The target is an FBD domain-containing protein from Brassicaceae, possibly only one domain of it. The binder is a 94-residue miniprotein. Every structure and every binding outcome below is computed, not measured at the bench.

Target sequence: MPNLRFLKVYKSKDDGNDLLHIPEETEFPRRLRLLHWKAYPRKSLPLRFYLENLVELKMRQSQLQKLWEGTKALTNLKKMDLSWSFNLKELPDFSNTTMLESLVLRGCKNLVEIHSSIGNLRRIEFLQMSFCVKLQVVPALFNLAPLAFVGM
Starting binder: MSLFSLSAKVKVERSGNEIIFIIEIKSREEVEEVDEKLDRLIREFKEEAKKFGIPIHVIIKAGNQLMIINISYSKKMGGPDMIIRRIRLDESSQ

Structure prediction before any mutation:
Amino acid sequence: MPNLRFLKVYKSKDDGNDLLHIPEETEFPRRLRLLHWKAYPRKSLPLRFYLENLVELKMRQSQLQKLWEGTKALTNLKKMDLSWSFNLKELPDFSNTTMLESLVLRGCKNLVEIHSSIGNLRRIEFLQMSFCVKLQVVPALFNLAPLAFVGM
Amino acid sequence: MSLFSLSAKVKVERSGNEIIFIIEIKSREEVEEVDEKLDRLIREFKEEAKKFGIPIHVIIKAGNQLMIINISYSKKMGGPDMIIRRIRLDESSQ
Repeated sequence: MPNLRFLKVYKSKDDGNDLLHIPEETEFPRRLRLLHWKAYPRKSLPLRFYLENLVELKMRQSQLQKLWEGTKALTNLKKMDLSWSFNLKELPDFSNTTMLESLVLRGCKNLVEIHSSIGNLRRIEFLQMSFCVKLQVVPALFNLAPLAFVGM
Repeated sequence: MSLFSLSAKVKVERSGNEIIFIIEIKSREEVEEVDEKLDRLIREFKEEAKKFGIPIHVIIKAGNQLMIINISYSKKMGGPDMIIRRIRLDESSQ
């Protein structure tokens, strides 16, 4: 189904064998608008992650240590939920995810750093950083000057 | 608290078992001051929520923007519970 717009992957059992039904060199459908993958088993997204149409990324309880290197062209992404991704250490550069409205990081207990570009996300309406116990500084969420006076 | 050293107007409301701080920003200079100090303020709010065991809500009004920060401490989870919302106050309230 090369035109698949919605992909939801969940464990139907305690075993994470859902990956065994997908080739090791996973390439997501490029027209994908929604990707939900509970307990994603790898340390990073595939290098060929070209989901330009993606609106929602939900990867709760993932094994991710990072999402991607550098800047990705996820220009339509509105919602990202990485809750309970215990191995997640950092978030990437958000310079090309300017449509982001919601970022949920509940229980990302090893998250140390959020890239400063997050402060330039003018559409952010909801940010949850509950129980991010290693996150020492939350800069740039607080870059209020550019956003506060756009309409002044 | 660093909150009370701000040039911006600060109002404090205590309602039941919570504290509400309202910071009203009227100028670019006040935005820059709050923005510069915000990380320290959040650390102080986290400490207060932990120390007193009550939720703290911070409402920052600046131009057409409203930022709402909800901070509490969960002994069960062993850490701060923090949610930030931003609301645009323009005509459409997108």

In the model, the starting binder holds the target in two places. Its strand 5 runs alongside the target's strand F126 to Q128 and on to F131, pairing backbone to backbone from P80 to R86. I83 lies against the target's F126 and Q128, and the side chain of R86 hydrogen-bonds to the backbone of the target's L121. The binder's helix 1 covers a greasy stretch of target loop: V31 meets L144, A145, A148 and F149, while L38 and I42 meet F142. Nearby, D35 hydrogen-bonds to the backbone of the target's N143 and L144, and D39 to that of V138. M77, in a binder loop, touches the target's W84 and F131.

Each round changes the running best, which at first is this starting design.

## Round 1: E32R + D35G + M82L

On helix 1, E32 has no steady target contact, while D35 hydrogen-bonds to the target's loop backbone at N143 and L144. On strand 5, M82 pairs with the target's M129, and its backbone also bonds to S130. Does E32R + D35G + M82L reduce binding to the target?

Prediction: No, it increases it, and the three swaps carry forward. L82 keeps the contacts of M82, R32 still touches nothing steadily, and G35 only grazes the target's A140. A hydrogen-bonding side chain is gone, so the contacts don't explain the predicted gain, and no single swap can claim it.

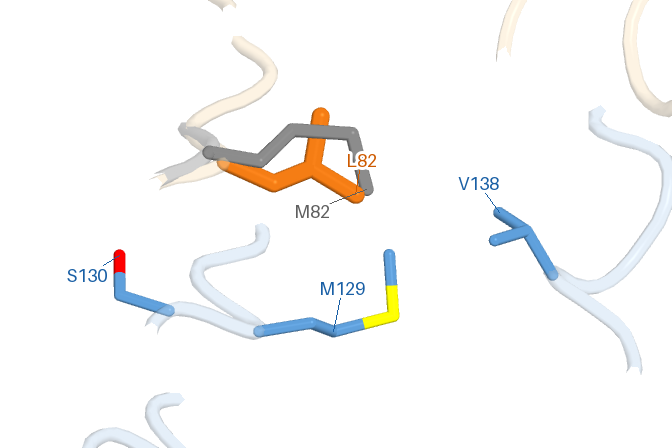
Close-up of M82L, with the old side chain in gray, the new one in orange and the target's M129, S130 and V138 in blue. Throughout, dashed lines are the polar contacts of just the one model drawn; only those that persist from model to model count as bonds in the text.

## Round 2: I23V + K51R + D90P

I23 is on strand 2, K51 on helix 1 and D90 in a loop near the end of the chain. None has a steady target contact. I'd be very thankful if you could tell me whether the I23V + K51R + D90P variant loses or gains affinity relative to the running best.

Prediction: It loses affinity, by a large margin, and the running best stays. The new residues touch nothing either, but the whole pose shifts: V31 leaves the target's L144, and R86 trades its bond at L121 for one at L147. Why these distant swaps move the binder is not visible in the contacts.

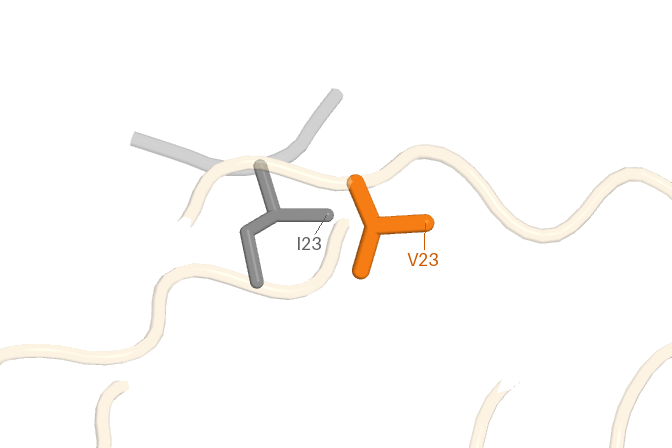
Close-up of I23V, where no target residue is close enough to be drawn.

## Round 3: I60T + I83D

I60, on strand 3, just reaches the target's L144. I83, on strand 5, lies against F126 and Q128. My supervisor asked me to check this, so I would be grateful for your help: is the I60T + I83D version a better binder than the running best?

Prediction: No, it's a much poorer binder, and the running best stays. The model no longer places the binder reliably, so there are no new contacts to read. A likely reason is that D83 brings a negative charge to a spot where a greasy side chain met the target's F126, though I60T may contribute.

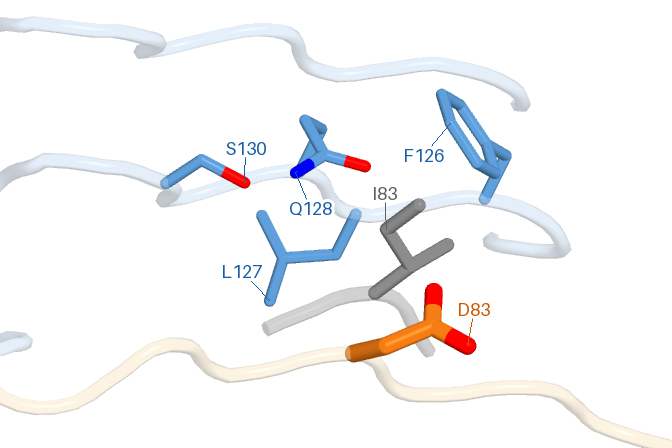
Close-up of I83D, with the target's F126, L127, Q128 and S130.

## Round 4: R28Q + R43E

Both residues are on helix 1. R28 has no steady target contact, and R43 only brushes the target's Q136. Tell me whether R28Q + R43E leaves the binder binding the target better or worse than the running best.

Prediction: Better, so both swaps carry forward. Q28 now rests on the target's F149 and E43 on V137, while the unchanged D39 gains P139. Perhaps the shorter, uncharged glutamine settles more easily beside F149, but the round can't divide the credit.

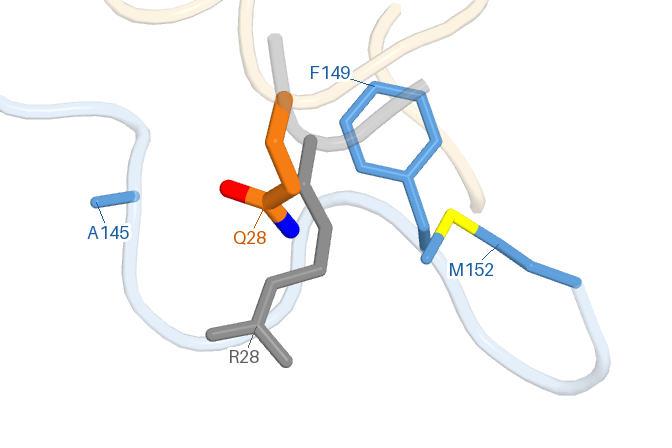
Close-up of R28Q, with the target's A145, F149 and M152.

## Round 5: V31L + D39A

On helix 1, V31 touches the target's L144 and F149, and D39 touches V137, V138, P139 and F142. For my report I need a short answer, if you would be so kind: what is the expected effect of V31L + D39A on binding?

Prediction: Expected to diminish binding greatly, and the running best stays. No dependable pose emerges, so the new contacts are unknown. Alanine is probably too small to replace what D39 did across four target residues, but the pairing leaves V31L under suspicion too.

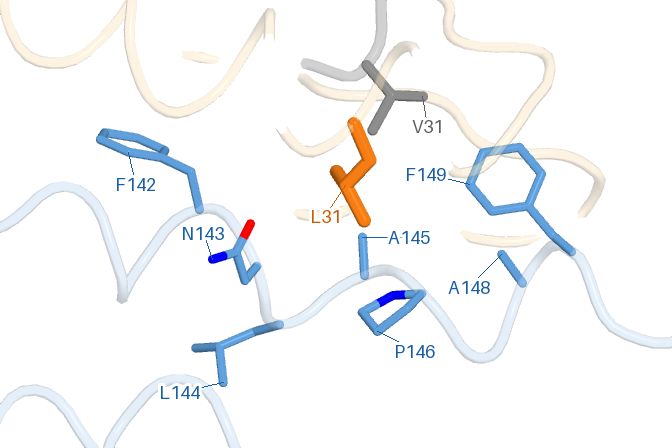
Close-up of V31L, with the target's F142, N143, L144, A145, P146, A148 and F149.

## Round 6: S27A + R85F

S27 sits in a loop and just reaches the target's F149. R85, on strand 5, lies along F126. Does S27A + R85F reduce binding to the target?

Prediction: Yes, it reduces it sharply, and the running best stays. The model finds no trustworthy placement for this variant. R85F removes a positive charge and S27A a small polar group, but nothing here shows which loss matters, or why.

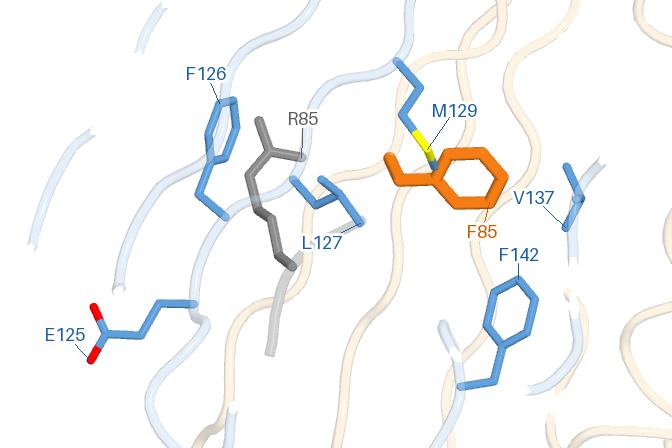
Close-up of R85F, the variant laid onto the earlier design's pose, with the target's E125, F126, L127, M129, V137 and F142.

## Round 7: Q65V + L82V

Q65, on strand 4, touches the target's L147. L82, on strand 5, pairs with M129 through its backbone and also rests against it. I'd be very thankful if you could tell me whether the Q65V + L82V variant loses or gains affinity relative to the running best.

Prediction: It loses affinity, and the running best stays. V65 keeps L147 and adds A148. V82 keeps the backbone pairing but no longer rests against M129, and R86 loses its bond at L121. Valine's shorter side chain is the likely reason for the lost contact at 82.

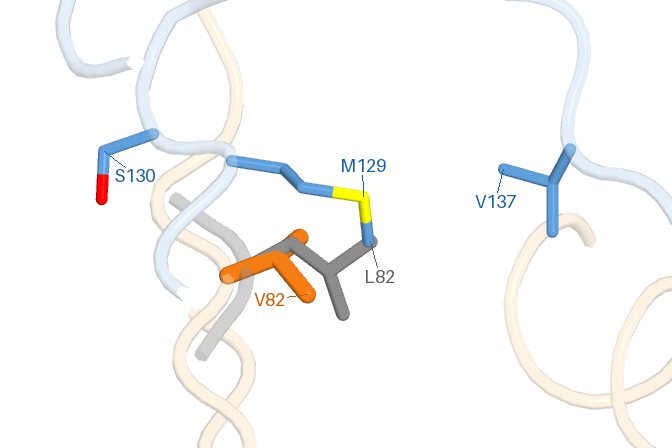
Close-up of L82V, with the target's M129, S130 and V137.

## Round 8: M77E

M77, in a binder loop, lies against the target's W84 and F131. My supervisor asked me to check this, so I would be grateful for your help: is the M77E version a better binder than the running best?

Prediction: No, it's a poorer binder, and the running best stays. E77 keeps F131 but loses W84, and R86 again loses its bond at L121. With only one swap made, the fault lies with it: a negative charge probably suits two large aromatic neighbors less well than methionine does.

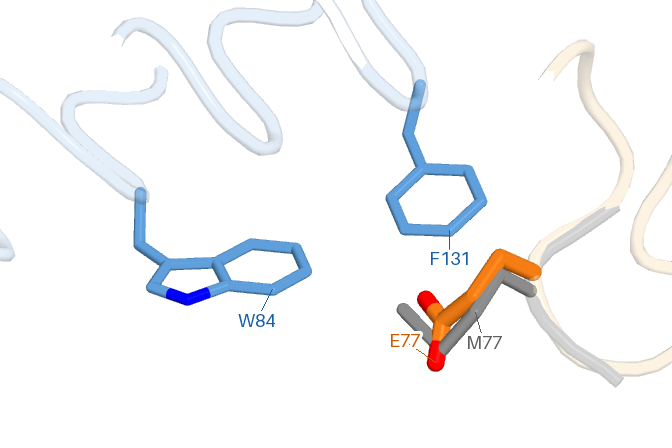
Close-up of M77E, with the target's W84 and F131.

## Round 9: V31P + L38M

Both sit on helix 1. V31 touches the target's L144 and F149, and L38 touches F142. Tell me whether V31P + L38M leaves the binder binding the target better or worse than the running best.

Prediction: Worse, by a wide margin, and the running best stays. The pose shifts. P31 meets P146 and F149, M38 does no more than graze L141, and Q28 loses F149. Proline is rigid and can disturb a helix, which may be the reason, though L38M also gives up F142.

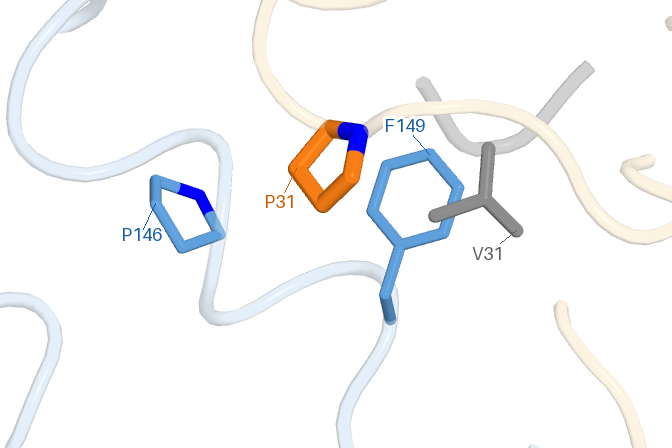
Close-up of V31P, the old binder laid onto the new pose, with the target's P146 and F149.

## Round 10: Q65L

Q65, on strand 4, touches the target's L147. For my report I need a short answer, if you would be so kind: what is the expected effect of Q65L on binding?

Prediction: Expected to have no real effect, and the running best stays. L65 still touches L147, while I25 elsewhere loses F149. Leucine is similar in size to glutamine, which may be why the contact survives the change in polarity.

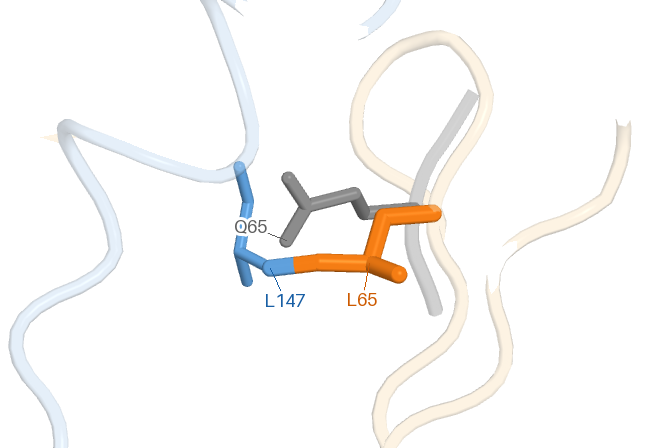
Close-up of Q65L, with the target's L147.

## Round 11: Q28I + M67K

Q28, on helix 1, rests on the target's F149. M67, on strand 4, touches F142 and L144. Does Q28I + M67K reduce binding to the target?

Prediction: Yes, it reduces it strongly, and the running best stays. The model can't settle on a pose. K67 would put a positive charge among greasy target residues, a plausible cause, but Q28I was not tested apart from it.

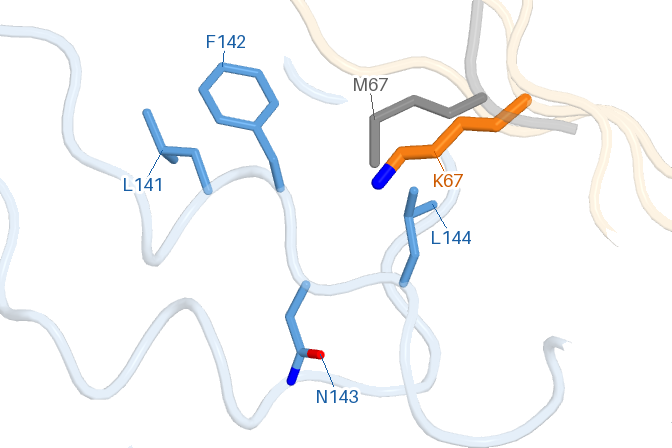
Close-up of M67K, the variant laid onto the earlier design's pose, with the target's L141, F142, N143 and L144.

## Round 12: I83M

I83, on strand 5, lies against the target's F126 and Q128. I'd be very thankful if you could tell me whether the I83M variant loses or gains affinity relative to the running best.

Prediction: It loses affinity, and the running best stays. M83 touches the same two residues, though R86 lets go of I124. The contacts explain little; methionine's more flexible chain may cost more to hold in place.

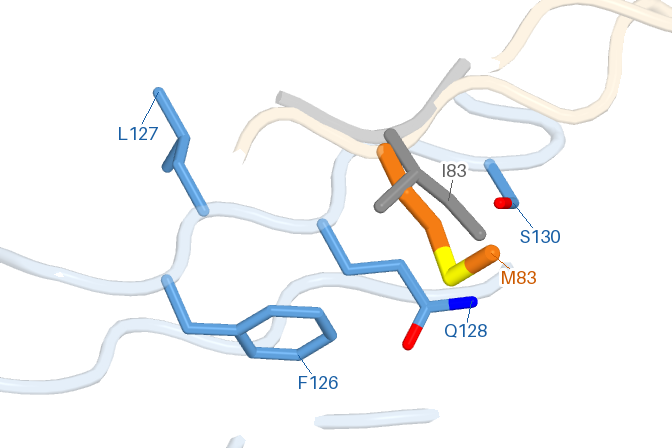
Close-up of I83M, with the target's F126, L127, Q128 and S130.

## Round 13: V31L + L38F

On helix 1, V31 touches the target's L144 and F149, and L38 touches F142. My supervisor asked me to check this, so I would be grateful for your help: is the V31L + L38F version a better binder than the running best?

Prediction: Yes, it's the better binder, and both swaps carry forward. L31 now meets F142, L144 and P146, and F38 meets L141 and F142. The larger greasy side chains probably cover more of this greasy loop, although Q65 loses L147. The two swaps share the credit.

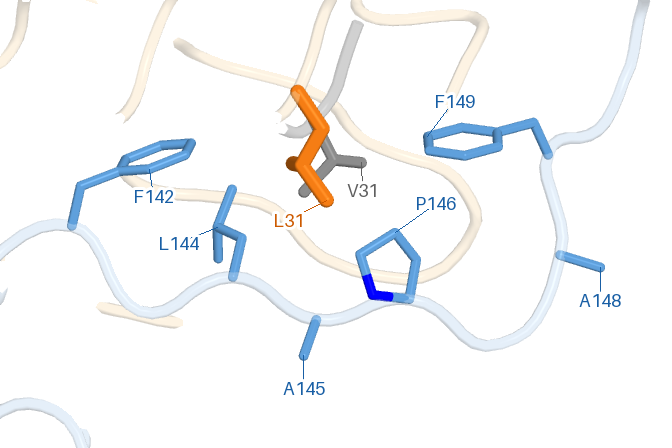
Close-up of V31L, with the target's F142, L144, A145, P146, A148 and F149.

## Round 14: F38Y

F38, new on helix 1, touches the target's L141 and F142. Tell me whether F38Y leaves the binder binding the target better or worse than the running best.

Prediction: Better, and Y38 carries forward. The pose shifts: Y38 meets P139, A140 and L144, while A62 and Q65 take up F142. Tyrosine stays aromatic but adds a polar hydroxyl, which may suit this mix of greasy side chains and exposed loop.

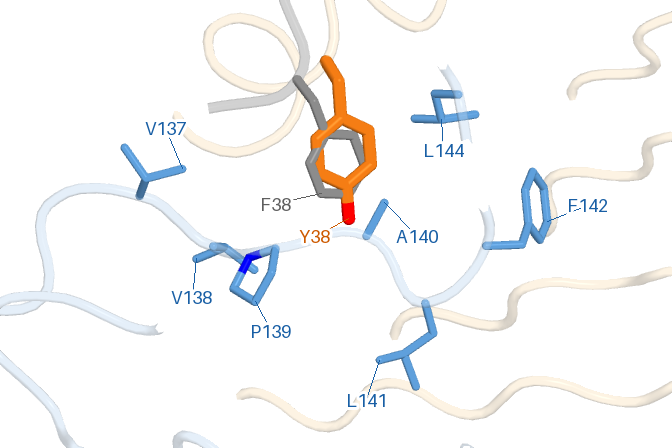
Close-up of F38Y, with the target's V137, V138, P139, A140, L141, F142 and L144.

## Round 15: Y38F + Q65L + M77E

Y38 touches the target's P139, A140 and L144; Q65 touches F142; M77 touches W84 and F131. For my report I need a short answer, if you would be so kind: what is the expected effect of Y38F + Q65L + M77E on binding?

Prediction: Expected to diminish binding greatly, and the running best stays. The pose shifts again. F38 keeps only F142, L65 moves to A148, and E77 loses W84. The charge at 77 probably hurts here as it did alone, but the three shares can't be separated.

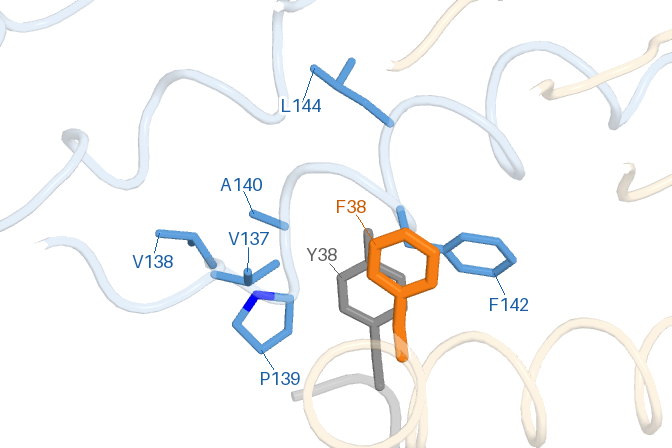
Close-up of Y38F, with the target's V137, V138, P139, A140, F142 and L144.

## The design that stands at the end

The overall best is the design from round 14, predicted to bind far better than the start. It carries R28Q, V31L, E32R, D35G, L38Y, R43E and M82L.

Final binder: MSLFSLSAKVKVERSGNEIIFIIEIKSQEELREVGEKYDRLIEEFKEEAKKFGIPIHVIIKAGNQLMIINISYSKKMGGPDLIIRRIRLDESSQ

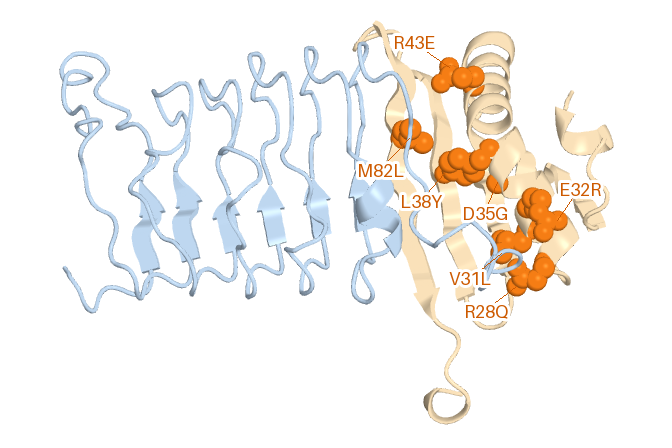
The whole final complex, with the target in pale blue, the binder in pale orange and the side chains that differ from the start as orange spheres.

## What this target wants from a binder

The predictions favor a strand that pairs with the target from E125 to F131, which the binder supplies with P80 to R86. Within it, position 83 favors isoleucine: methionine alone is worse, and aspartate fails in company with I60T. Position 82 seems to want leucine or methionine rather than the shorter valine, though neither change there was tested alone. Arginine at 86 bonds to the target's backbone around L121 to I124 and was never swapped. Arginine at 85 is best kept, as its one replacement failed alongside S27A.

Against the greasy loop from V137 to P146, helix 1 favors a large aromatic at 38, with tyrosine ahead of phenylalanine in the direct test. Leucine at 31 works beside an aromatic 38 but failed with D39A, so D39 is worth keeping. Proline at 31 is a poor bet.

Position 77 favors greasy methionine beside W84 and F131, not a negative charge. Position 67 probably wants a greasy residue too. Position 65 is more forgiving, since leucine made no clear difference alone. Finally, round 2 warns that residues far from the target can still upset the predicted pose.